Designing an antibody Fv against citrate lyase acyl carrier protein

The target is the citrate lyase acyl carrier protein from Bacillota, the small subunit that carries acyl intermediates during citrate cleavage. The binding site spans a helix, several strands and nearby loops, and mixes small nonpolar side chains with charged ones.

Target sequence: MEIKKAAVAGTMESSDVYVEIKPASDIAVQIESVVAQQFGEEIERVVRQVLEENGVKGAHVSLNDKGAVECVIRARVETAIRRGEGERDQ

Starting antibody Fv: VH: QVQLVQSGAEVKKPGASVKVSCKASGYTFTSVDVHWVRQAPGQGLEWMGYIDPYDGVTSYHQNFKDRVTMTRDTSISTAYMELSRLRSDDTAVYYCAREDLRDGLNPIMAIWGQGTTVTVSS VL: DIVMSQSPSSLSASVGDRVTITCKSSQSVYNSFFDKNFLAWYQQKPGKSPKLLIYWASTRESGVPDRFSGSGSGTDFTLTISSLQPEDFATYYCQQYAYGFTFGQGTKLEIK

The predicted pose of the binder on its target:
């Protein structure tokens, strides 16, 4: 999958995660989280896994996590990827 | 045409629940988030939360998270907002609103339903 | 929660007047990742749903007349109506979308 445009998903609300993605030649992931001390490496692993599963080879991704469970993190990252692909509006 | 059509007005007693529907047409329902916003008589706009219709993931404002449930049925392109343990100060017009599809950077409410009046009285 | 404060709460003006409404946020709504201010303005007429006017602080929504303009950055924002028309009688709301979604309390514009 190719990221063609900037996109956001999610919010800064409690128990959500805010995901920002933009086109780039490499993969870079930045994580801010209320649980970063305990789970920051695990969150980054999940984000990189979702990028790989979707075949994303170039993107800069920023997450601001307000205590989202893993399935919410995956869902928001997947939504950001779909929005960044520039899917046609139906 | 892109439209959000909401269910009709409701009259409820304190302690009851209300479920408002928002039927989408003219676009891919699962492509953008649906927001819920209410407005008490003579008052401003109050954001309640949203649902991503693609996967059903929600985010609620802290003032409502104990009492609100947002759901959707993708087979009929319909979002729902249920508010429980109603009080008289929950009397308001409840709107659904859709995010902008024009690009990925605008989580703003470009298309609004007509509103649903909910009256809570003894 | 981020607080959005509008000023004035209400005003009266004549057709043809220049009107300015201000909105102040308790935190910056500037997004450095995208270099945009995540602030919108809405118009709401009595008995109607809100209508989007401005996004990214200064970008007019399609179909919005040129007399509406937005400006500002960070925490301080302004909606200007350069030549007030009779159809501009409404309540105006600012809204931030950087930290969840928060509306200002509204500014009611009455035409004399």
């Amino acid at each position: 999958m190719e990221i063609k445009k900037a996109a956001v998903a999610g919010t800064m609300e409690s128990s959500d995660v805010y995901v920002e993605i933009k086109p780039a030649s490499d993969i870079a992931v930045q994580i801010e989280s209320v649980v970063a001390q305990q789970f920051g490496e695990e969150i980054e692993r999940v984000v990189r896994q979702v990028l790989e599963e979707n075949g994303v080879k170039g993107a800069h991704v920023s997450l601001n996590d307000k205590g989202a469970v893993e399935c919410v993190i995956r869902a928001r990252v997947e939504t950001a990827i779909r929005r960044g692909e520039g899917e046609r509006d139906q | 045409q892109v439209q959000l059509v909401q269910s009709g007005a409701e009259v409820k007693k304190p302690g009851a629940s209300v479920k408002v529907s928002c039927k989408a047409s003219g676009y891919t329902f699962t492509s953008v988030d649906v927001h819920w916003v209410r407005q008490a008589p003579g008052q401003g706009l109050e954001w309640m939360g949203y649902i991503d219709p693609y996967d059903g993931v929600t985010s609620y404002h802290q003032n409502f998270k104990d009492r609100v449930t947002m759901t959707r049925d993708t087979s009929i392109s319909t979002a729902y907002m249920e508010l429980s343990r109603l009080r008289s100060d929950d009397t308001a017009v409840y709107y659904c609103a859709r995010e902008d599809l024009r690009d990925g950077l605008n989580p703003i409410m470009a298309i609004w339903g007509q509103g649903t009046t909910v009256t809570v009285s003894s | 929660d981020i607080v959005m404060s509008q000023s004035p709460s209400s005003l009266s003006a004549s057709v043809g007047d220049r009107v300015t409404i201000t909105c102040k946020s308790s935190q910056s709504v500037y997004n450095s990742f995208f270099d945009k201010n995540f602030l919108a303005w809405y118009q709401q007429k009595p008995g109607k749903s809100p209508k989007l006017l401005i996004y990214w602080a200064s970008t007019r929504e399609s179909g919005v007349p040129d007399r509406f303009s937005g400006s500002g950055s960070g925490t301080d924002f302004t909606l200007t109506i350069s030549s007030l028309q009779p159809e501009d009688f409404a309540t105006y709301y600012c809204q931030q979308y950087a930290y969840g979604f928060t509306f200002g309390q509204g500014t009611k514009l009455e035409i004399k």

Binder residues carry the prefix H: for the heavy chain or L: for the light chain, and residues without a prefix belong to the target. Numbering is sequential along each chain and follows no antibody scheme. Every structure here is modelled, and every effect on binding is computed rather than measured.

At the start, the heavy chain faces the target helix bearing Arg76, Arg82 and Arg83, while CDR-L1 lies against the strands around Glu20. Both chains meet the target loop containing Thr11 and Met12. Each variant is compared with the reference, meaning the best design so far, which is initially the starting Fv.

H:Tyr54 in CDR-H2 rests against Arg82 on the target helix. What does H:Tyr54→Asp do?

Prediction: The substitution is neutral, and the reference stays. The aspartate forms a salt bridge with Arg82. An exposed ion pair may be worth about as much as the aromatic packing it replaces.

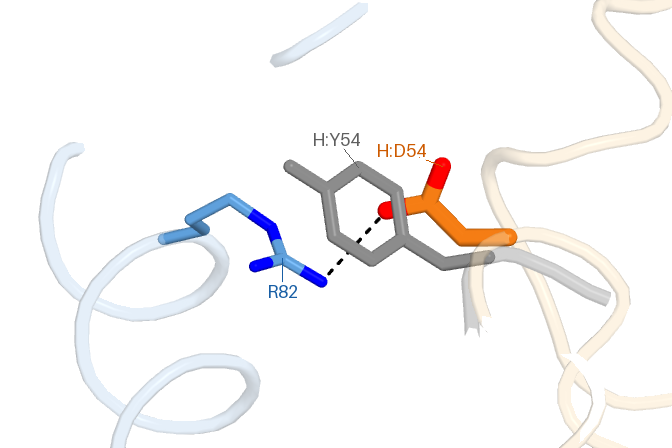
H:Tyr54→Asp beside Arg82, with the old side chain in gray, the new one in orange and the target in blue. In every panel, a dashed line is a polar contact in that particular model; the discussion ignores those that don't recur across predictions.

L:Asn31 in CDR-L1 makes a hydrogen bond to Glu20. How does L:Asn31→Tyr fare?

Prediction: Predicted binding is weaker, so asparagine is retained. The variant cannot be placed on the target with confidence, leaving its contacts unknown. Possibly the large ring does not fit where the short amide reached Glu20.

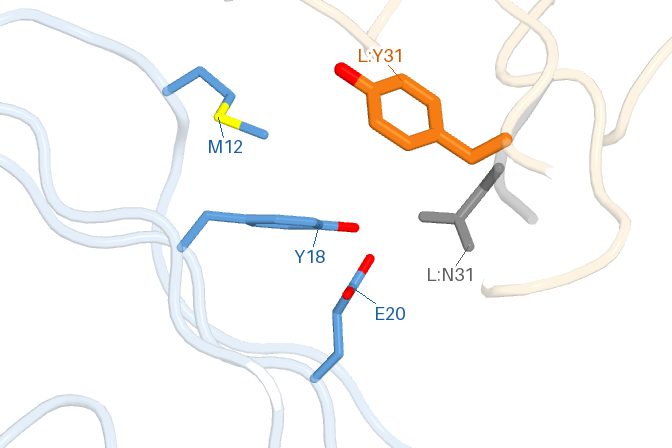
L:Asn31→Tyr laid onto the earlier design's pose, with target Met12, Tyr18 and Glu20.

H:Leu105 in CDR-H3 lies against Ala6 and Ala7. What follows when H:Leu105→Gly removes its side chain?

Prediction: Predicted binding is about the same, and leucine stays. Glycine only grazes Val8, and both the H:Glu99 salt bridge to Arg83 and the H:Pro107 contact with Val8 disappear. The contacts do not explain why these losses cost so little.

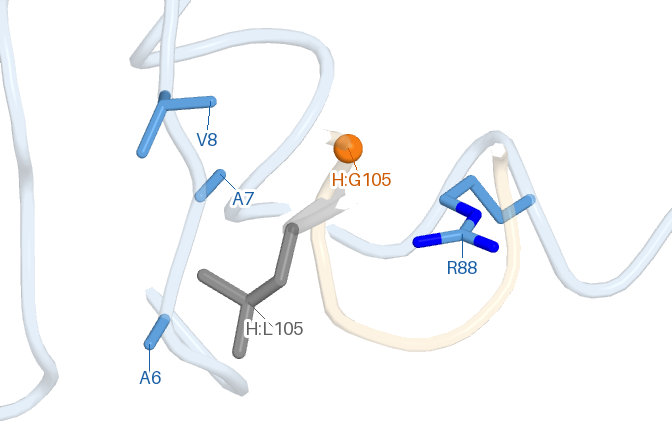
H:Leu105→Gly with target Ala6, Ala7, Val8 and Arg88.

H:Asp103, also in CDR-H3, makes only glancing contact with Lys5. What is the effect of reversing its charge with H:Asp103→Arg?

Prediction: The predicted effect is strongly negative, and the variant is dropped. No reliable pose emerges. A plausible reason is that arginine puts positive charge near Lys5, turning attraction into repulsion. Charges act over a distance, so even a residue with little direct contact can matter.

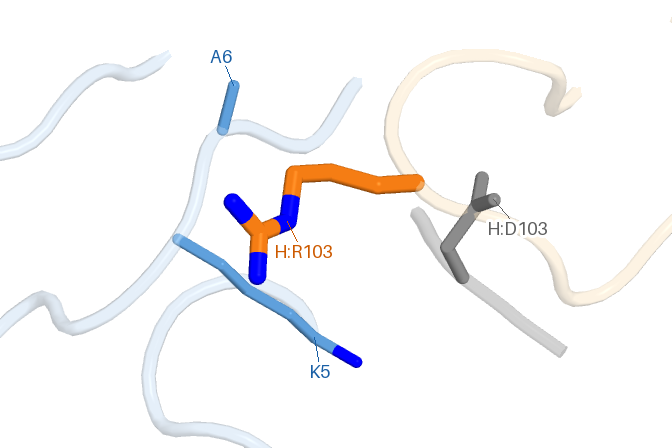
H:Asp103→Arg with target Lys5 and Ala6.

H:Asp55 in CDR-H2 just brushes Ala75 on the helix. How does H:Asp55→Trp compare?

Prediction: This substitution is predicted to be beneficial, and the variant becomes the reference. Tryptophan lies against Ala75 and Glu78, and nearby H:Asp52 gains a salt bridge with Arg76. The broad indole ring probably covers helix surface that aspartate could not reach. Removing a negative charge near Glu78 may also help.

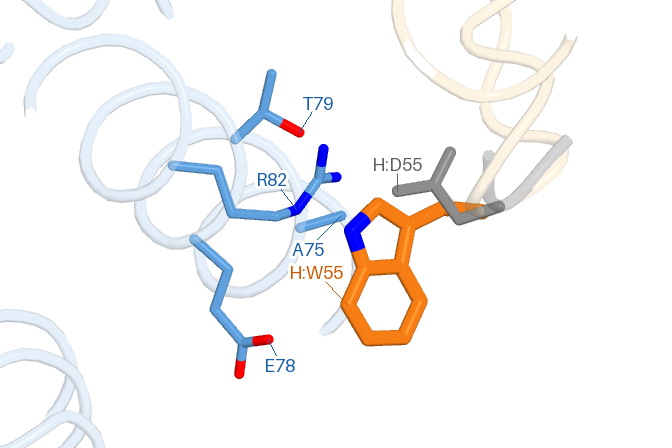
H:Asp55→Trp with target Ala75, Glu78, Thr79 and Arg82.

L:Phe33 in CDR-L1 sits against Glu20, Ile21, Lys22, His60 and Ser62, with a backbone hydrogen bond to Lys22. What happens with L:Phe33→Trp?

Prediction: Predicted binding is stronger, and the substitution is carried forward. Tryptophan covers the same strand residues and adds Val61. In CDR-L3, the L:Ala98 backbone gains a hydrogen bond to Tyr18, while L:Tyr99 now touches Tyr18 and makes a backbone-to-backbone hydrogen bond with Met12. L:Phe34 loses contact with Glu20. The larger ring seems to fit this surface more fully and may help settle the neighboring loop.

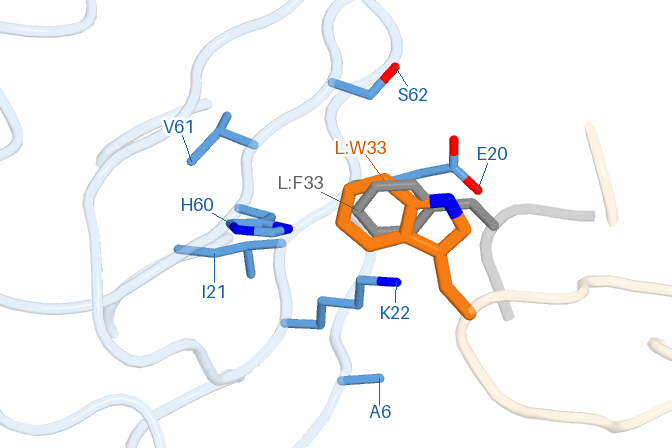
L:Phe33→Trp with target Glu20, Ile21, Lys22, His60, Val61 and Ser62.

L:Phe38 in CDR-L1 touches Val8, and L:Tyr99 holds the contacts with Met12 and Tyr18 just described. What do L:Phe38→Ile and L:Tyr99→Val do together?

Prediction: The pair is predicted to be deleterious, and both aromatic residues stay. Isoleucine makes no consistent target contact. Valine still touches Met12 but loses Tyr18 and the backbone hydrogen bond. The smaller, branched side chains probably lack the reach of the rings, although the cost cannot be assigned to either substitution alone.

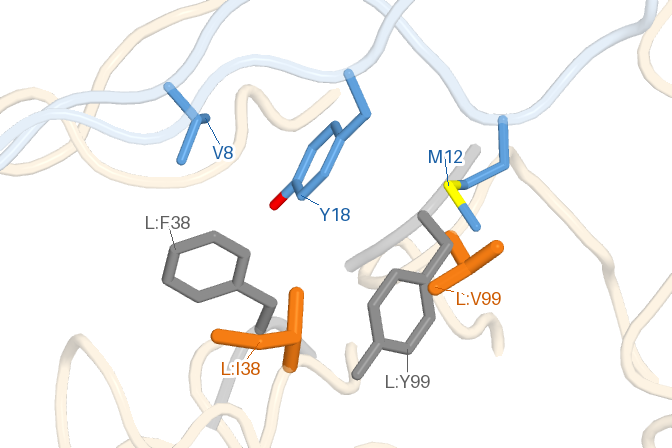
L:Phe38→Ile and L:Tyr99→Val with target Val8, Met12 and Tyr18.

L:Phe101 in CDR-L3 leans on Thr11. What comes of adding a hydroxyl through L:Phe101→Tyr?

Prediction: There is essentially no change in predicted binding, and the reference keeps phenylalanine. Tyrosine also rests on Thr11 and adds no hydrogen bond to the target, suggesting that the shared ring does the work.

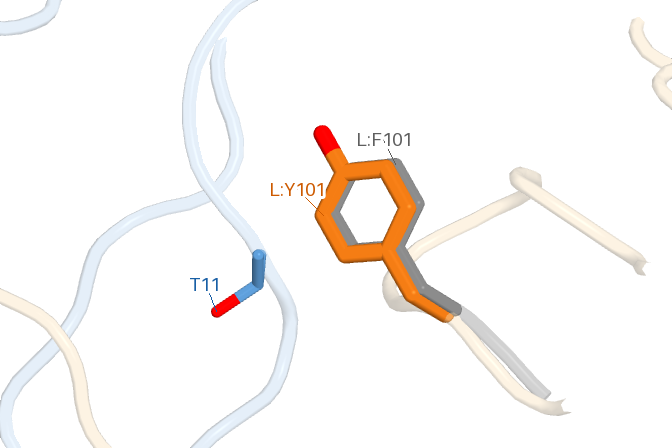
L:Phe101→Tyr with target Thr11.

L:Trp33 now spans the strand segments from Glu20 to Lys22 and from His60 to Ser62. How does L:Trp33→Arg fare on this surface?

Prediction: The predicted effect is negative, so tryptophan remains. Arginine lies against Glu20, forms a salt bridge with it and hydrogen-bonds to Ser62. The rest of the ring's packing is lost, as is the backbone bond between L:Tyr99 and Met12. The new polar contacts apparently cannot replace broad aromatic coverage.

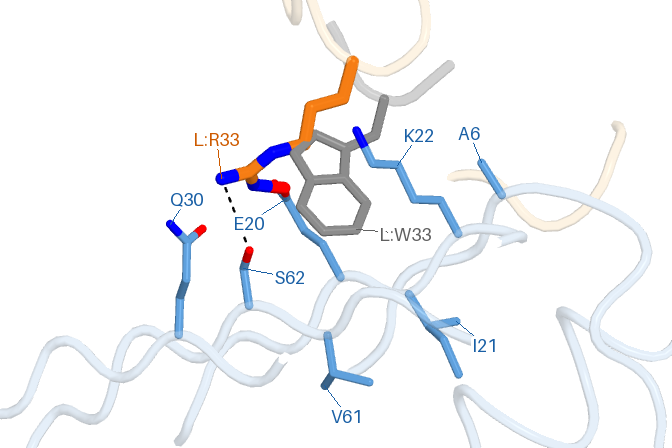
L:Trp33→Arg with target Glu20, Ile21, Lys22, Val61 and Ser62.

H:Ser31 in CDR-H1 lightly touches Asp89 and Gln90 at the end of the target chain. What does H:Ser31→Arg change?

Prediction: The substitution is predicted to be neutral and is not adopted. Arginine forms a salt bridge with Asp89, and H:Asp52 gains packing against Arg76. Chain ends are often mobile and exposed to water, which may limit the value of an ion pair there.

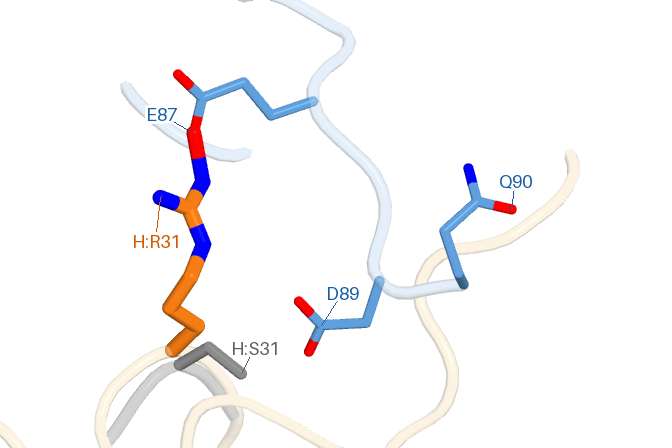
H:Ser31→Arg with target Glu87, Asp89 and Gln90.

While L:Trp33 covers the strands around Glu20 and Ser62, its neighbor L:Phe34 touches Ala6, Ala7 and Val8. What results from combining L:Trp33→Arg with L:Phe34→Val?

Prediction: Predicted binding is weaker, and neither substitution is kept. Arginine contacts only Glu20, through packing and a salt bridge, and valine reaches only Ala6. H:Pro107 also loses its contact with Val8. Since the arginine was unfavorable alone, it could account for this result, and the effect of valine is unresolved.

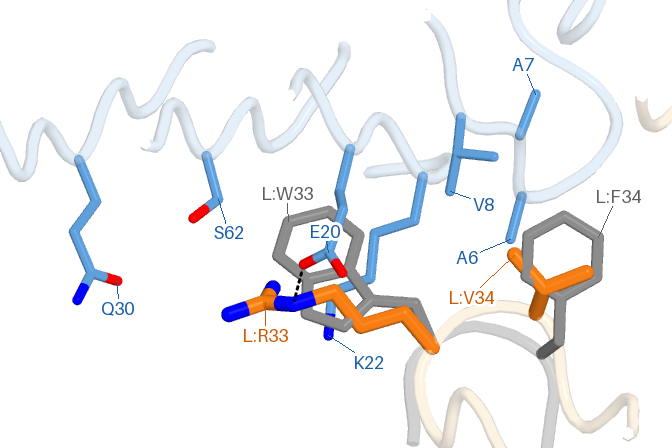
L:Trp33→Arg and L:Phe34→Val with target Ala6, Ala7, Val8, Glu20, Lys22 and Ser62.

H:Asn106 in CDR-H3 has no persistent contact with the target, and L:Phe34 still lies along Ala6, Ala7 and Val8. How does a variant with H:Asn106→Trp and L:Phe34→Leu compare?

Prediction: The predicted effect is positive, and both substitutions enter the reference. The new tryptophan rests against Arg83, while leucine keeps Ala6 and Ala7 but gives up Val8. H:Asp103 gains contact with Gly86, and H:Pro107 comes away from Val8. An indole ring against arginine is often favorable and could explain the gain, but neither substitution is tested alone, so the credit belongs to the pair.

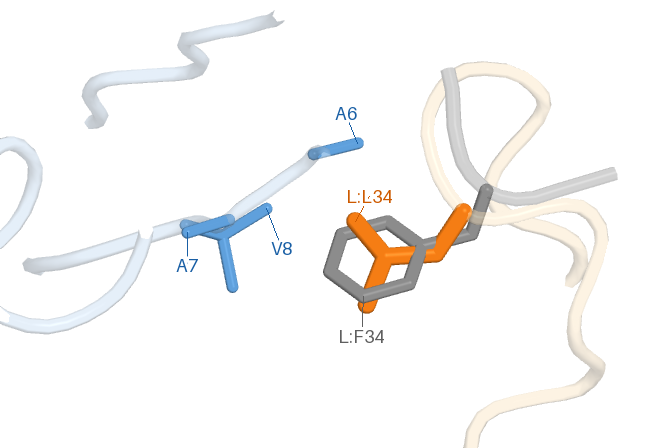
L:Phe34→Leu with target Ala6, Ala7 and Val8.

H:Pro107 in CDR-H3 now has no regular partner on the target. What is the effect of H:Pro107→Gly?

Prediction: Glycine is predicted to be beneficial, and this variant becomes the reference. It makes no lasting target contact either, although the H:Thr58 backbone in CDR-H2 gains a hydrogen bond to Arg76. Local contacts do not explain the result. Freeing the backbone from proline's ring may let the heavy chain sit more comfortably on the target.

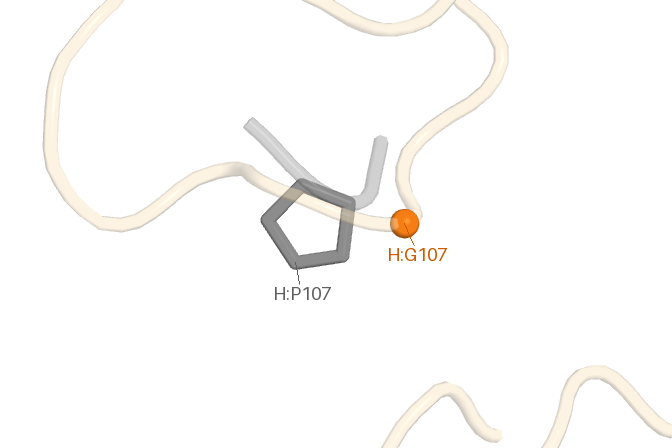
H:Pro107→Gly, with no target residue close enough to be drawn.

H:Asp33 in CDR-H1 forms a salt bridge with Arg83. What happens with H:Asp33→Lys?

Prediction: Predicted binding is much weaker, and aspartate is retained. The model finds no dependable placement for the variant. Lysine would remove the salt bridge and set a positive charge against Arg83, which is the likely cause.

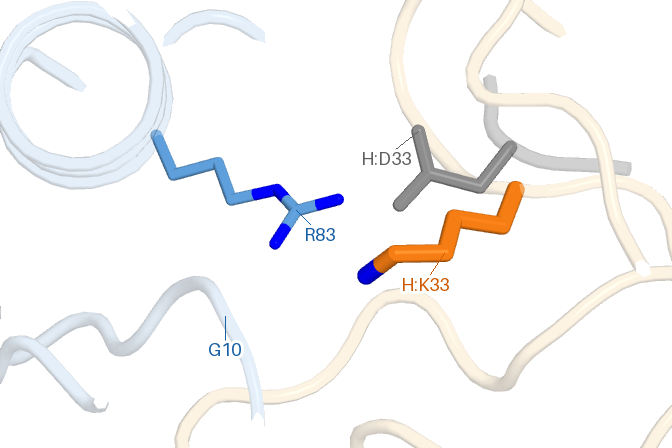
H:Asp33→Lys with target Gly10 and Arg83.

In the current reference, H:Ser31 hydrogen-bonds through its backbone to Arg82. How does H:Ser31→Glu fare?

Prediction: The predicted effect is neutral, so serine stays. Glutamate finds no stable partner on the target, and the H:Thr58 backbone bond to Arg76 is lost. With arginine also neutral here, this side chain probably sits at the rim of the interface, where its charge matters little.

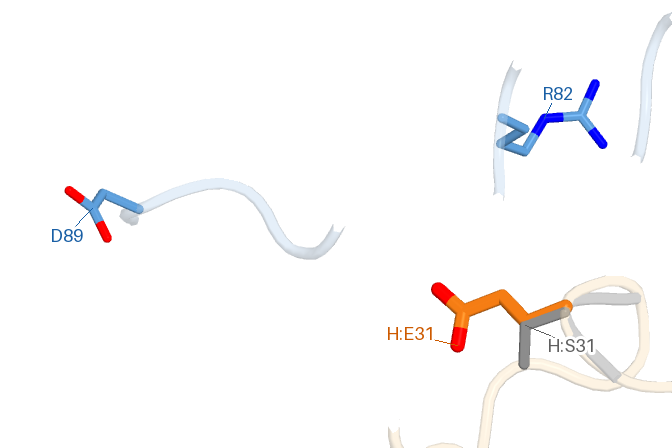
H:Ser31→Glu with target Arg82 and Asp89.

H:Leu101 in CDR-H3 only skims Arg88. What does the polar substitution H:Leu101→Asn do?

Prediction: Predicted binding is about unchanged, and the reference stands. Asparagine makes no sustained target contact, and leucine apparently had little to lose.

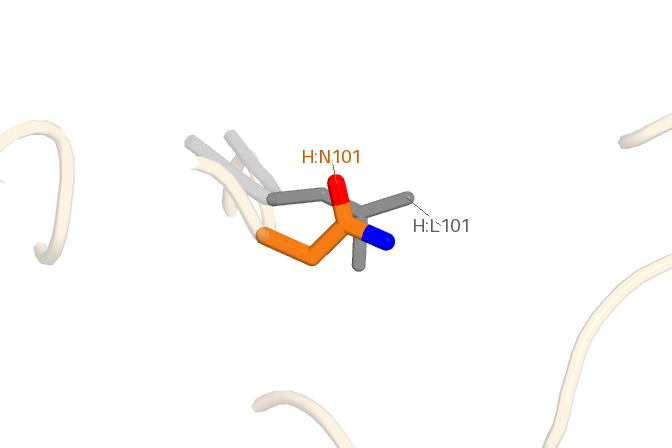
H:Leu101→Asn, with no target residue near enough to appear.

The best design overall carries H:Asp55→Trp, H:Asn106→Trp, H:Pro107→Gly, L:Phe33→Trp and L:Phe34→Leu. Its predicted binding is much stronger than that of the starting Fv, and its interface is modelled with confidence.

Final design: VH: QVQLVQSGAEVKKPGASVKVSCKASGYTFTSVDVHWVRQAPGQGLEWMGYIDPYWGVTSYHQNFKDRVTMTRDTSISTAYMELSRLRSDDTAVYYCAREDLRDGLWGIMAIWGQGTTVTVSS VL: DIVMSQSPSSLSASVGDRVTITCKSSQSVYNSWLDKNFLAWYQQKPGKSPKLLIYWASTRESGVPDRFSGSGSGTDFTLTISSLQPEDFATYYCQQYAYGFTFGQGTKLEIK

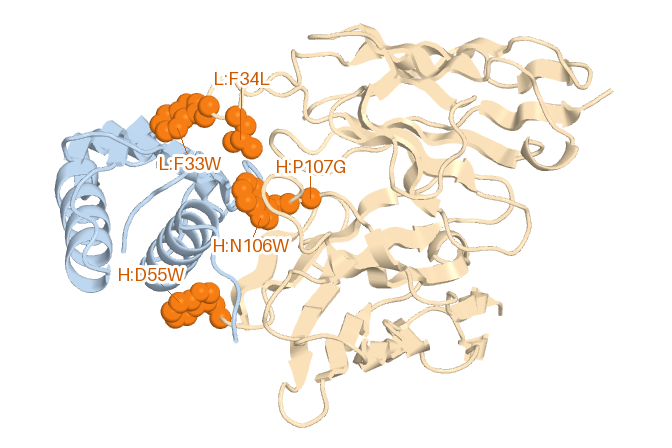
The whole final complex, with the target in pale blue, the binder in pale orange and the side chains that differ from the start as orange spheres.

Against this target, the predictions favor broad aromatic side chains on both the strands and the helix. L:Trp33 covers the strands around Glu20 and Val61, and H:Trp55 covers Ala75 and Glu78. H:Trp106, which touches Ala7 and Arg83 in the final design, is favored together with L:Leu34 on Ala6 and Ala7. In that setting, flexible H:Gly107 is preferred to proline. The rings of L:Phe38 and L:Tyr99 are best kept, on evidence from replacing them together, while either phenylalanine or tyrosine serves at L:101.

The predictions also favor acidic residues facing the target's positive charges, above all H:Asp33 at Arg83 and H:Asp103 at Lys5, along with the small polar L:Asn31 at Glu20. They argue against reversing either of those charges, putting a bulky ring at L:31, or trading L:Trp33 for arginine. The substitutions tried at H:31, H:54, H:101 and H:105 make little difference, even when they add a salt bridge. What the predictions reward most is wider packing with the key charge pairs left intact.